# Fitting a minibinder to a helical face of a DUF6673 protein

A surface that mixes oily and charged side chains poses a chemical problem. A binder can gain by shielding the oily groups from water, but every polar group it covers loses water too and needs a new partner. The site considered here, on a DUF6673 family protein from Ruminococcus, is such a surface, with aromatic rings lying among acidic and basic residues on neighbouring helices.

The target sequence: MDEINWKTYGVDAESAAFWDKYNAAVKNAVEREKEASPKLESDKIRKYCNDFRIFYADLIGEENAKAVLSDVPDNKRCFDAVYASLLRCIHDQKAEANRRIAGILLKYAPKTRGNGNAAPTV

The starting design, a 93-residue minibinder: SSDEEEADKEAEQLSKIGADAKAKLRSRVYGSKDKTLETVVAIGKEVYDEMMSKINAVKKKSGRSLSFTITFIALEFELLVKDIISELGLPEL

Structure prediction before any mutation:
Amino acid sequence: MDEINWKTYGVDAESAAFWDKYNAAVKNAVEREKEASPKLESDKIRKYCNDFRIFYADLIGEENAKAVLSDVPDNKRCFDAVYASLLRCIHDQKAEANRRIAGILLKYAPKTRGNGNAAPTV
Amino acid sequence: SSDEEEADKEAEQLSKIGADAKAKLRSRVYGSKDKTLETVVAIGKEVYDEMMSKINAVKKKSGRSLSFTITFIALEFELLVKDIISELGLPEL
């Protein structure tokens, strides 16, 4: 699966509105899991994948969810990969925000005189 | 209603297991004297295995799938390990 550009669908780890949608979507997915489990393995997999389809529709809207998932088969590993890519995007946004703040703080910190220092240990 | 109450307790139990594991991960890593990549990964694996053991015990007793919830908790924990590695300025895995 090629990279999904989650930011274009409104994923923004610094947005309260995004986190409201994310938390609501997770809560709704957890509520759906209170139903009894299907007995056949094929039905268990379909339910799992469908629960994610609903989750993404709640998170980014039905049209966007269809676009993101158009080539994703009813396969547990494939849906796990899609969710992992969403969490990767969130992590990258948090890491970028942290680097931005660290860069600001270093601007005001006392500077070392020598430029030949070993690579920083952080 | 009785089934719903039991499902609520299971969801709360899983959420607590996940939260406790994340807190333990942070406490052990930031309390360590040696904050190398090897140390962080070793601590991460230990805490992850313990967390998953508790989650699987809940799953075994449940008549419900819980697969979505378990996926959330497991992947969010893995992401926290990566977040901590980044916070410490260590090389990415």
């Amino acid at each position: 699966m090629d990279e999904i550009n989650w930011k274009t669908y409104g994923v923004d780890a610094e947005s309260a509105a995004f986190w409201d949608k994310y938390n609501a979507a997770v809560k709704n997915a957890v509520e759906r899991e209170k139903e009894a489990s299907p007995k056949l393995e094929s039905d268990k997999i379909r339910k799992y994948c469908n629960d994610f389809r609903i989750f993404y529709a709640d998170l980014i809207g039905e049209e966007n969810a269809k676009a993101v998932l158009s080539d994703v088969p009813d396969n547990k590993r494939c849906f796990d990969a899609v969710y992992a890519s969403l969490l990767r995007c969130i992590h990258d946004q948090k890491a970028e925000a942290n680097r931005r703040i660290a860069g600001i703080l270093l601007k005001y910190a006392p500077k070392t005189r020598g430029n030949g220092n070993a690579a920083p240990t952080v | 209603s009785s089934d719903e109450e039991e499902a609520d307790k299971e969801a709360e139990q899983l959420s607590k297991i996940g939260a406790d594991a994340k807190a333990k991960l942070r406490s052990r890593v930031y309390g360590s004297k040696d904050k190398t990549l090897e140390t962080v990964v070793a601590i991460g694996k230990e805490v992850y295995d313990e967390m998953m053991s508790k989650i699987n015990a809940v799953k075994k007793k449940s008549g419900r799938s819980l697969s979505f919830t378990i996926t959330f908790i497991a992947l969010e924990f893995e992401l926290l390990v990566k977040d901590i590695i980044s916070e410490l300025g260590l090389p990415e895995l």

Each variant was made from the best design so far, called the reference, and compared with it. All structures and binding effects described here were computed, and none was measured in a laboratory.

## 1. L79T

The predicted call on L79T was no real change in binding. Leu79, on the binder's third helix, had rested against the target's Leu87 and His91, and the shorter threonine only grazed them. That packing apparently added little in this setting. The starting design remained the reference.

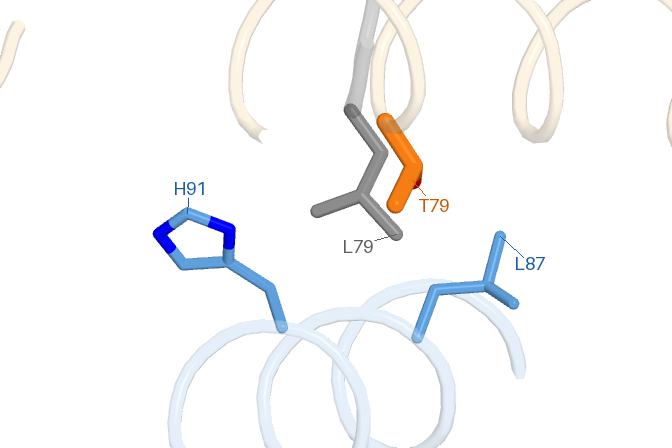
L79T, with the old side chain in gray, the new one in orange, and the target's Leu87 and His91 in blue. Here and below, any dashes link polar atoms that lie close in one sampled model; only those that persist from model to model count as bonds in the text.

## 2. T69I

The T69I variant underperformed the reference in predicted binding. The binder's Thr69, near the start of helix 3, had hydrogen-bonded to the target's Glu33 through both backbone and side chain. Isoleucine has no hydroxyl to offer a carboxylate, which may explain the loss, although the variant could not be placed reliably on the target.

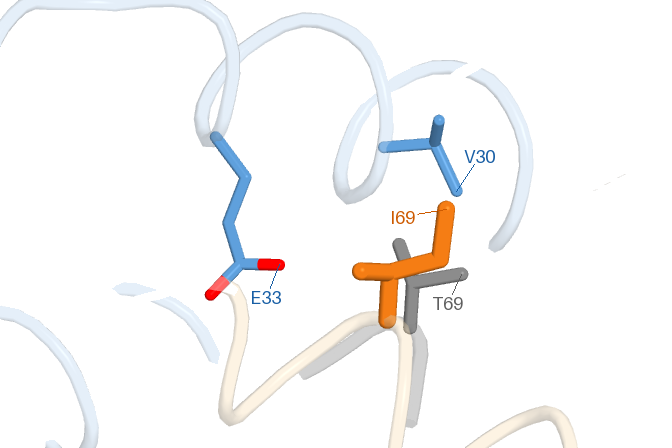
T69I beside the target's Val30 and Glu33.

## 3. G63K

The model suggested that G63K left affinity far higher than before. Gly63, in the binder loop leading into helix 3, had only brushed the target's Ser37, whereas lysine formed a backbone-to-backbone hydrogen bond with it. Elsewhere, the binder's Arg64 lost its hydrogen bond to the backbone of target Lys34, and the binder's Phe72 came away from target Tyr83.

Since the new bond used the main chain, the benefit may have come from replacing a flexible glycine more than from adding charge. G63K was carried forward.

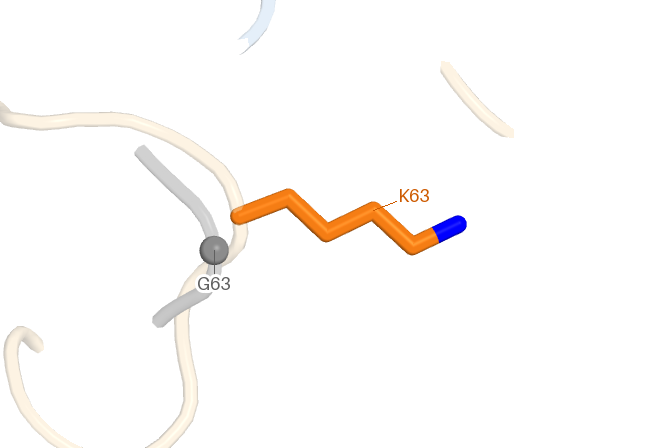
G63K, with no target residue near enough to be drawn.

## 4. L79V

The L79V form was predicted to grip the target less tightly. Valine kept the binder's contact with target Leu87 but no longer packed against target His91. Shorter reach was at most a partial explanation, since the similarly sized threonine had been tolerated in the starting design.

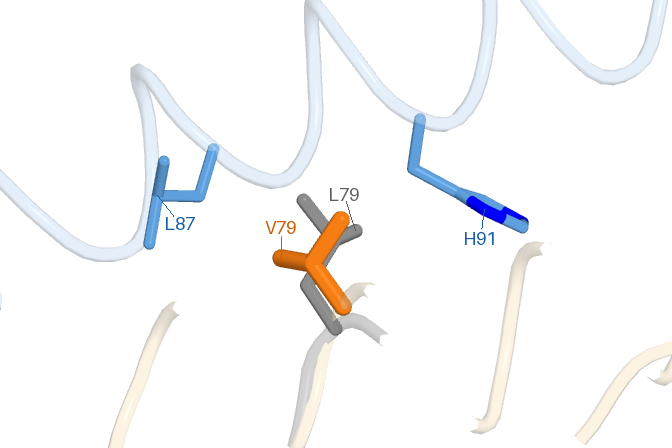
L79V with the target's Leu87 and His91.

## 5. L75V

The computed outcome of L75V was a loss of binding. The binder's Leu75, in helix 3, had leaned on the target's Tyr83, and valine touched both that ring and target Leu87. The contacts therefore did not explain the result. One possibility is that valine, which branches next to the backbone, suited the helix less well.

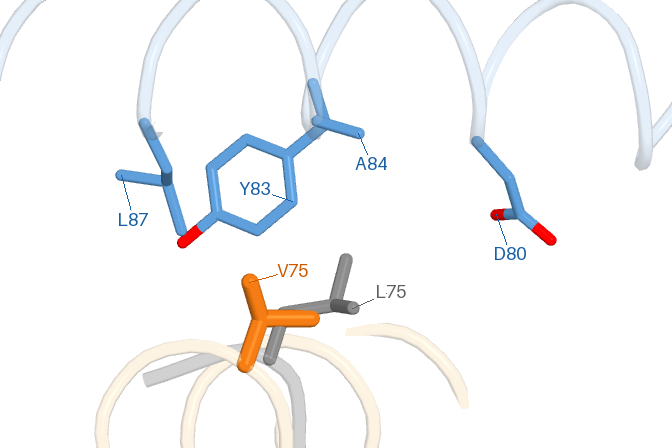
L75V among the target's Asp80, Tyr83, Ala84 and Leu87.

## 6. F72I

In silico, F72I raised affinity by a large margin. Phe72, on binder helix 3, had lain against the target's Tyr22 and Val26. Isoleucine instead met the target's Phe52 and Tyr83, while the binder's Phe68 gained packing against target Asp51. A compact aliphatic group seemed to fit among these aromatic residues better than another ring did. F72I joined G63K in the reference.

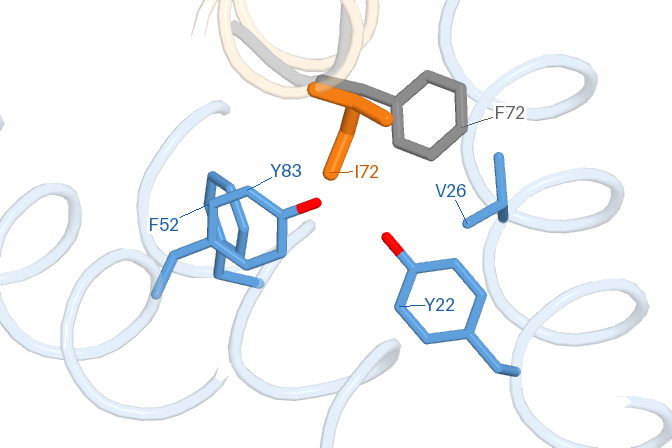
F72I with the target's Tyr22, Val26, Phe52 and Tyr83.

## 7. I72H

For I72H, the prediction was sharply reduced binding. Histidine traded isoleucine's packing on target Phe52 and Tyr83 for contact with target Tyr22 and Val26, plus a hydrogen bond to Tyr83. The binder's Phe68 and Thr71 lost their packing on target Asp51 and Phe52, respectively, although its Arg64 regained the bond to the backbone of target Lys34.

Both rings tried here thus leaned toward the same residues, and both fared much worse than isoleucine. The added hydrogen bonds apparently could not replace a close nonpolar fit.

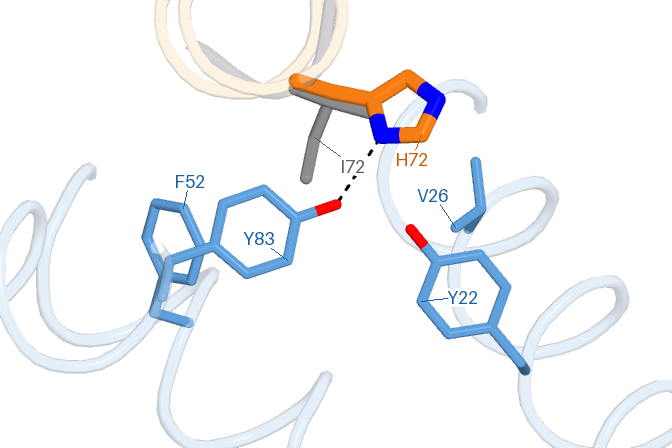
I72H with the target's Tyr22, Val26, Phe52 and Tyr83.

## 8. F68Y

Modelled binding of the F68Y variant fell far short of the reference. Phe68, early in binder helix 3, had nestled among the target's Ala29, Glu33, Asp51, Phe52 and Phe55, with its backbone hydrogen-bonded to Glu33. Tyrosine kept all this and added target Tyr48. However, the binder's Thr71 and Ile72 both lost their packing on target Phe52, and its Lys63 lost the bond to target Ser37. Accommodating the hydroxyl may have displaced the neighbouring interface.

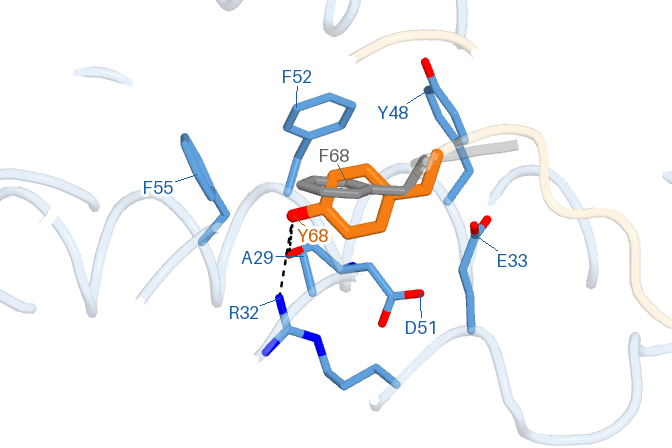
F68Y surrounded by the target's Ala29, Arg32, Glu33, Tyr48, Asp51, Phe52 and Phe55.

## 9. F68W

According to the model, F68W left affinity about where it was. Tryptophan occupied the same target pocket, exchanging packing on Glu33 for Tyr48 while keeping the backbone bond to Glu33. The binder's Ser65 replaced Lys63 as the partner of target Ser37. Binder Thr71 lost its packing on target Phe52, but binder Ile72 held on.

Size alone was therefore unlikely to have been tyrosine's problem. The reference kept phenylalanine.

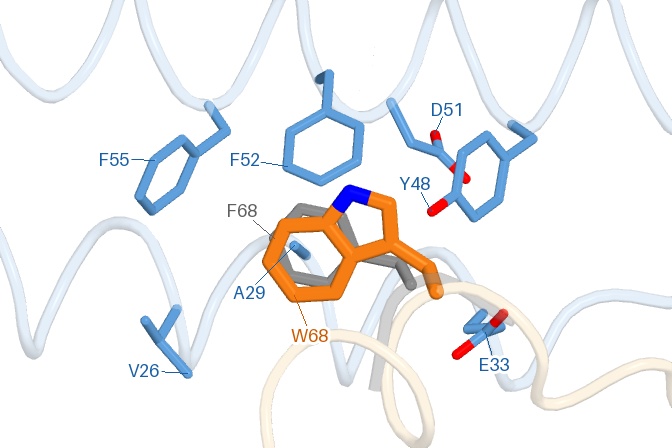
F68W surrounded by the target's Val26, Ala29, Glu33, Tyr48, Asp51, Phe52 and Phe55.

## 10. K82H

The K82H form was expected to hold the target about as tightly as the reference. Lys82, late in binder helix 3, had packed against target His91 while sitting near the positive charge of target Arg88. Histidine preserved the packing and removed the like-charge pairing, suggesting that any repulsion had been cheap. Lysine stayed.

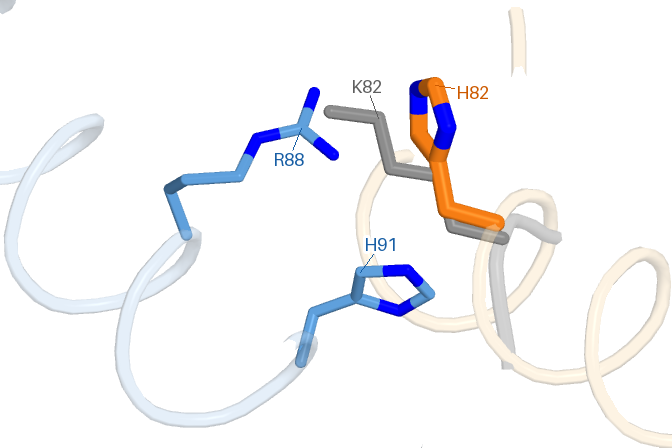
K82H beside the target's Arg88 and His91.

## 11. R64G

For predicted engagement of the target, R64G was a loss. The binder's loop residue Arg64 had lain against target Lys34, whereas glycine only skimmed target Glu33, Glu35, Ala36 and Ser37. The binder's Asp8 also ended up near target Glu31, another negative charge. Removing arginine probably cost packing surface and loosened the loop.

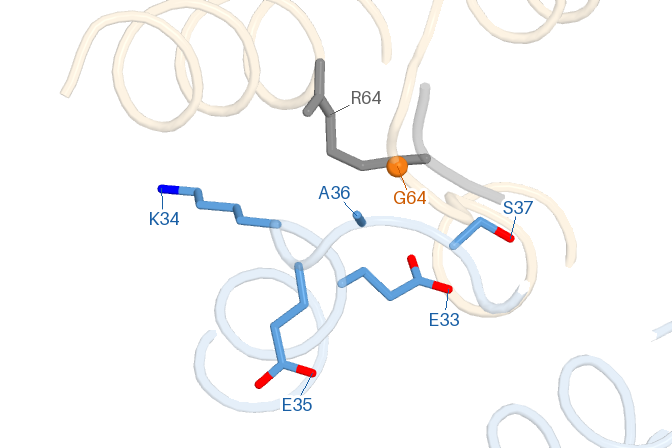
R64G with the target's Glu33, Lys34, Glu35, Ala36 and Ser37.

## 12. F68D

In silico, F68D lowered affinity steeply. The binder's ring had filled the space beside target Ala29, Phe52 and Phe55, and with aspartate no dependable bound arrangement emerged. A small carboxylate would probably leave that pocket underfilled while bringing negative charge close to the target's Glu33 and Asp51.

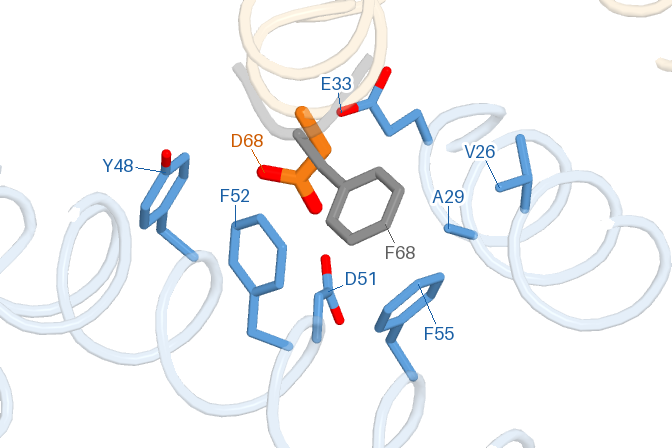
F68D with the target's Val26, Ala29, Glu33, Tyr48, Asp51, Phe52 and Phe55.

## 13. D8E

The predicted verdict on D8E was essentially unchanged binding. Asp8, on the binder's first helix, had formed a salt bridge with target Lys34. The longer glutamate maintained it, though it also approached the like-charged target Glu31. Either acid seemed able to serve, and the reference kept aspartate.

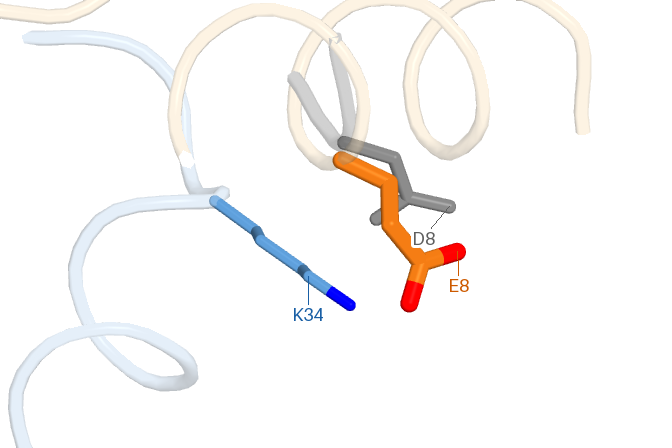
D8E beside the target's Lys34.

## 14. A11Y

The A11Y variant trailed the reference in computed binding. Ala11, on binder helix 1, had made only glancing contact with target Val30 and Lys34, and tyrosine settled against Val30. That added contact did not account for the decline, though a bulky ring may have been awkward to house here.

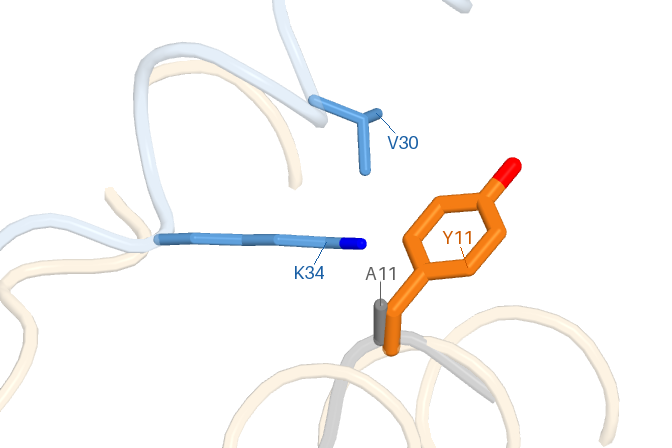
A11Y near the target's Val30 and Lys34.

## 15. L79T

The model suggested that L79T, now made alongside G63K and F72I, left affinity higher than before. Threonine kept leucine's packing on target Leu87 and gave up that on target His91, while the binder's Lys63 lost its backbone bond to target Ser37.

These contacts offered no clear reason for the gain, especially as valine had also packed on Leu87 and fared worse in an earlier reference. Since L79T had been neutral at the start, its value appeared to depend on the surrounding sequence. It was carried forward.

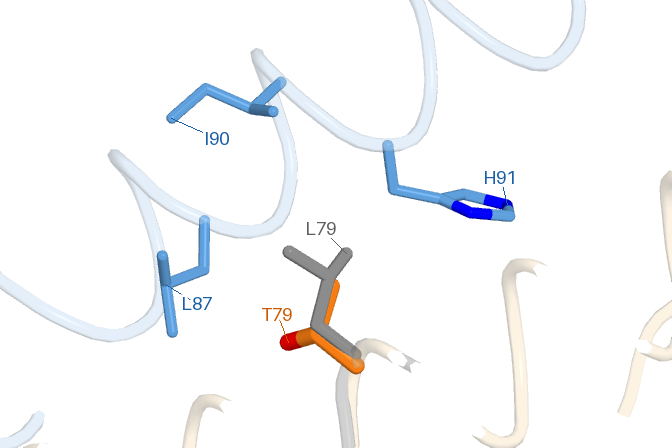
L79T with the target's Leu87, Ile90 and His91.

## 16. K82R

The K82R form gripped about as tightly as the reference in the prediction. The binder's Lys82 had rested on target His91, which arginine scarcely touched. Together with the histidine result, this suggested a tolerant position, and the mutation was not kept.

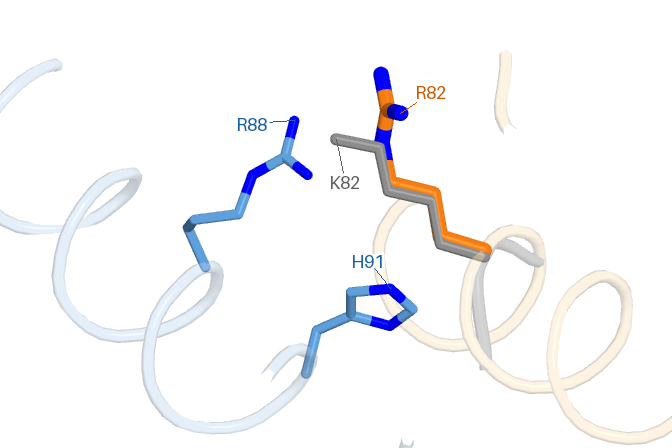
K82R beside the target's Arg88 and His91.

## 17. S65N

The modelled outcome of S65N was no appreciable change. Ser65, in the binder loop, had sat at the fringe of target Glu33 and Ser37, and asparagine was similarly marginal to those residues and to target Lys44. Farther away, the binder's Ser86 gained contact with target Ala95. Swapping small polar groups at this edge seemed to matter little, and serine stayed.

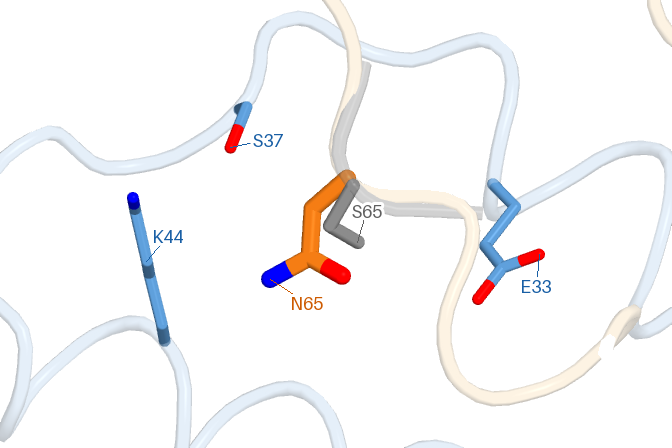
S65N near the target's Glu33, Ser37 and Lys44.

## 18. L66K

In silico, L66K did not noticeably alter affinity. Both leucine and lysine at this binder loop position made only faint contact with target Glu33. The side chain was probably too uninvolved for even a switch from oily to charged to register, and the reference stood.

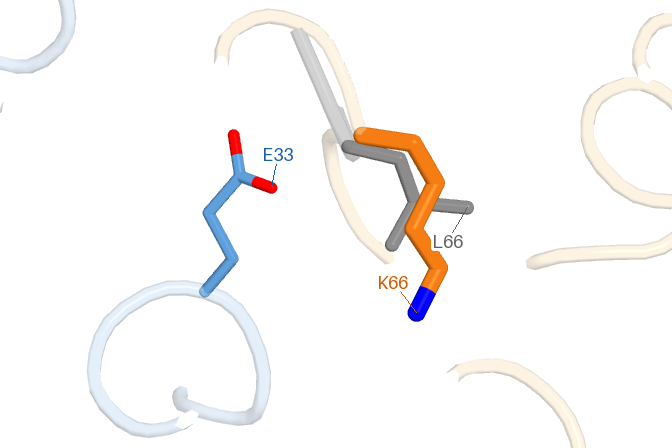
L66K near the target's Glu33.

## What this target wants from a binder

The best design combined G63K, F72I and L79T. It was predicted to bind far better than the start, with a confidently modelled interface.

Its sequence: SSDEEEADKEAEQLSKIGADAKAKLRSRVYGSKDKTLETVVAIGKEVYDEMMSKINAVKKKSKRSLSFTITIIALEFETLVKDIISELGLPEL

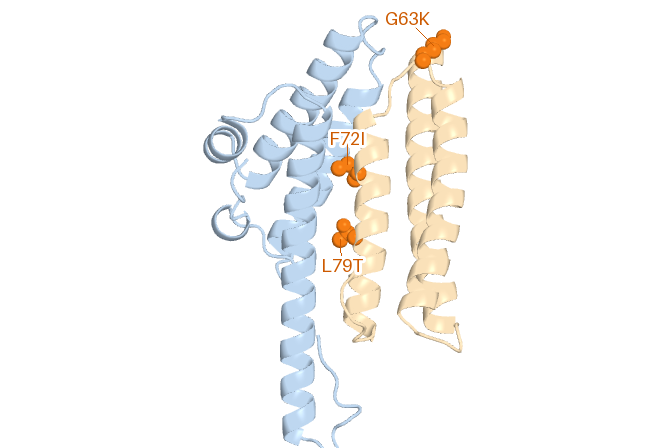
The final complex, with the target in pale blue, the binder in pale orange, and side chains that differ from the start as orange spheres.

The predictions favor an interface carried by binder helix 3, with carefully shaped nonpolar side chains at its centre. That means phenylalanine or tryptophan at position 68 beside target Phe52 and Phe55, isoleucine at 72 against target Phe52 and Tyr83, and leucine at 75 on Tyr83. Threonine was preferred at 79, next to target Leu87, once the other two mutations were present.

Around that centre, the favored design pairs up polar groups. The backbone of binder residues 67 to 69 and the Thr69 hydroxyl held target Glu33, and an acid at binder position 8 met target Lys34. The binder's Thr71, Glu76, Asp83 and Ser86 hydrogen-bonded to the target's Tyr48, Tyr22, His91 and Asn98, respectively, and Asp83 also formed a salt bridge with target Lys94, though no variant tested these binder positions. In the binder loop, the predictions favor Lys63 and Arg64 over glycine, while binder positions 65, 66 and 82 accepted the substitutions tried.

The binder changes to avoid, by the same predictions, are tyrosine or aspartate at 68, histidine or phenylalanine at 72, isoleucine at 69, valine at 75 or 79, and tyrosine at 11. Several of these added a contact and still lowered predicted binding, so a side chain is best judged by how the whole interface settles around it.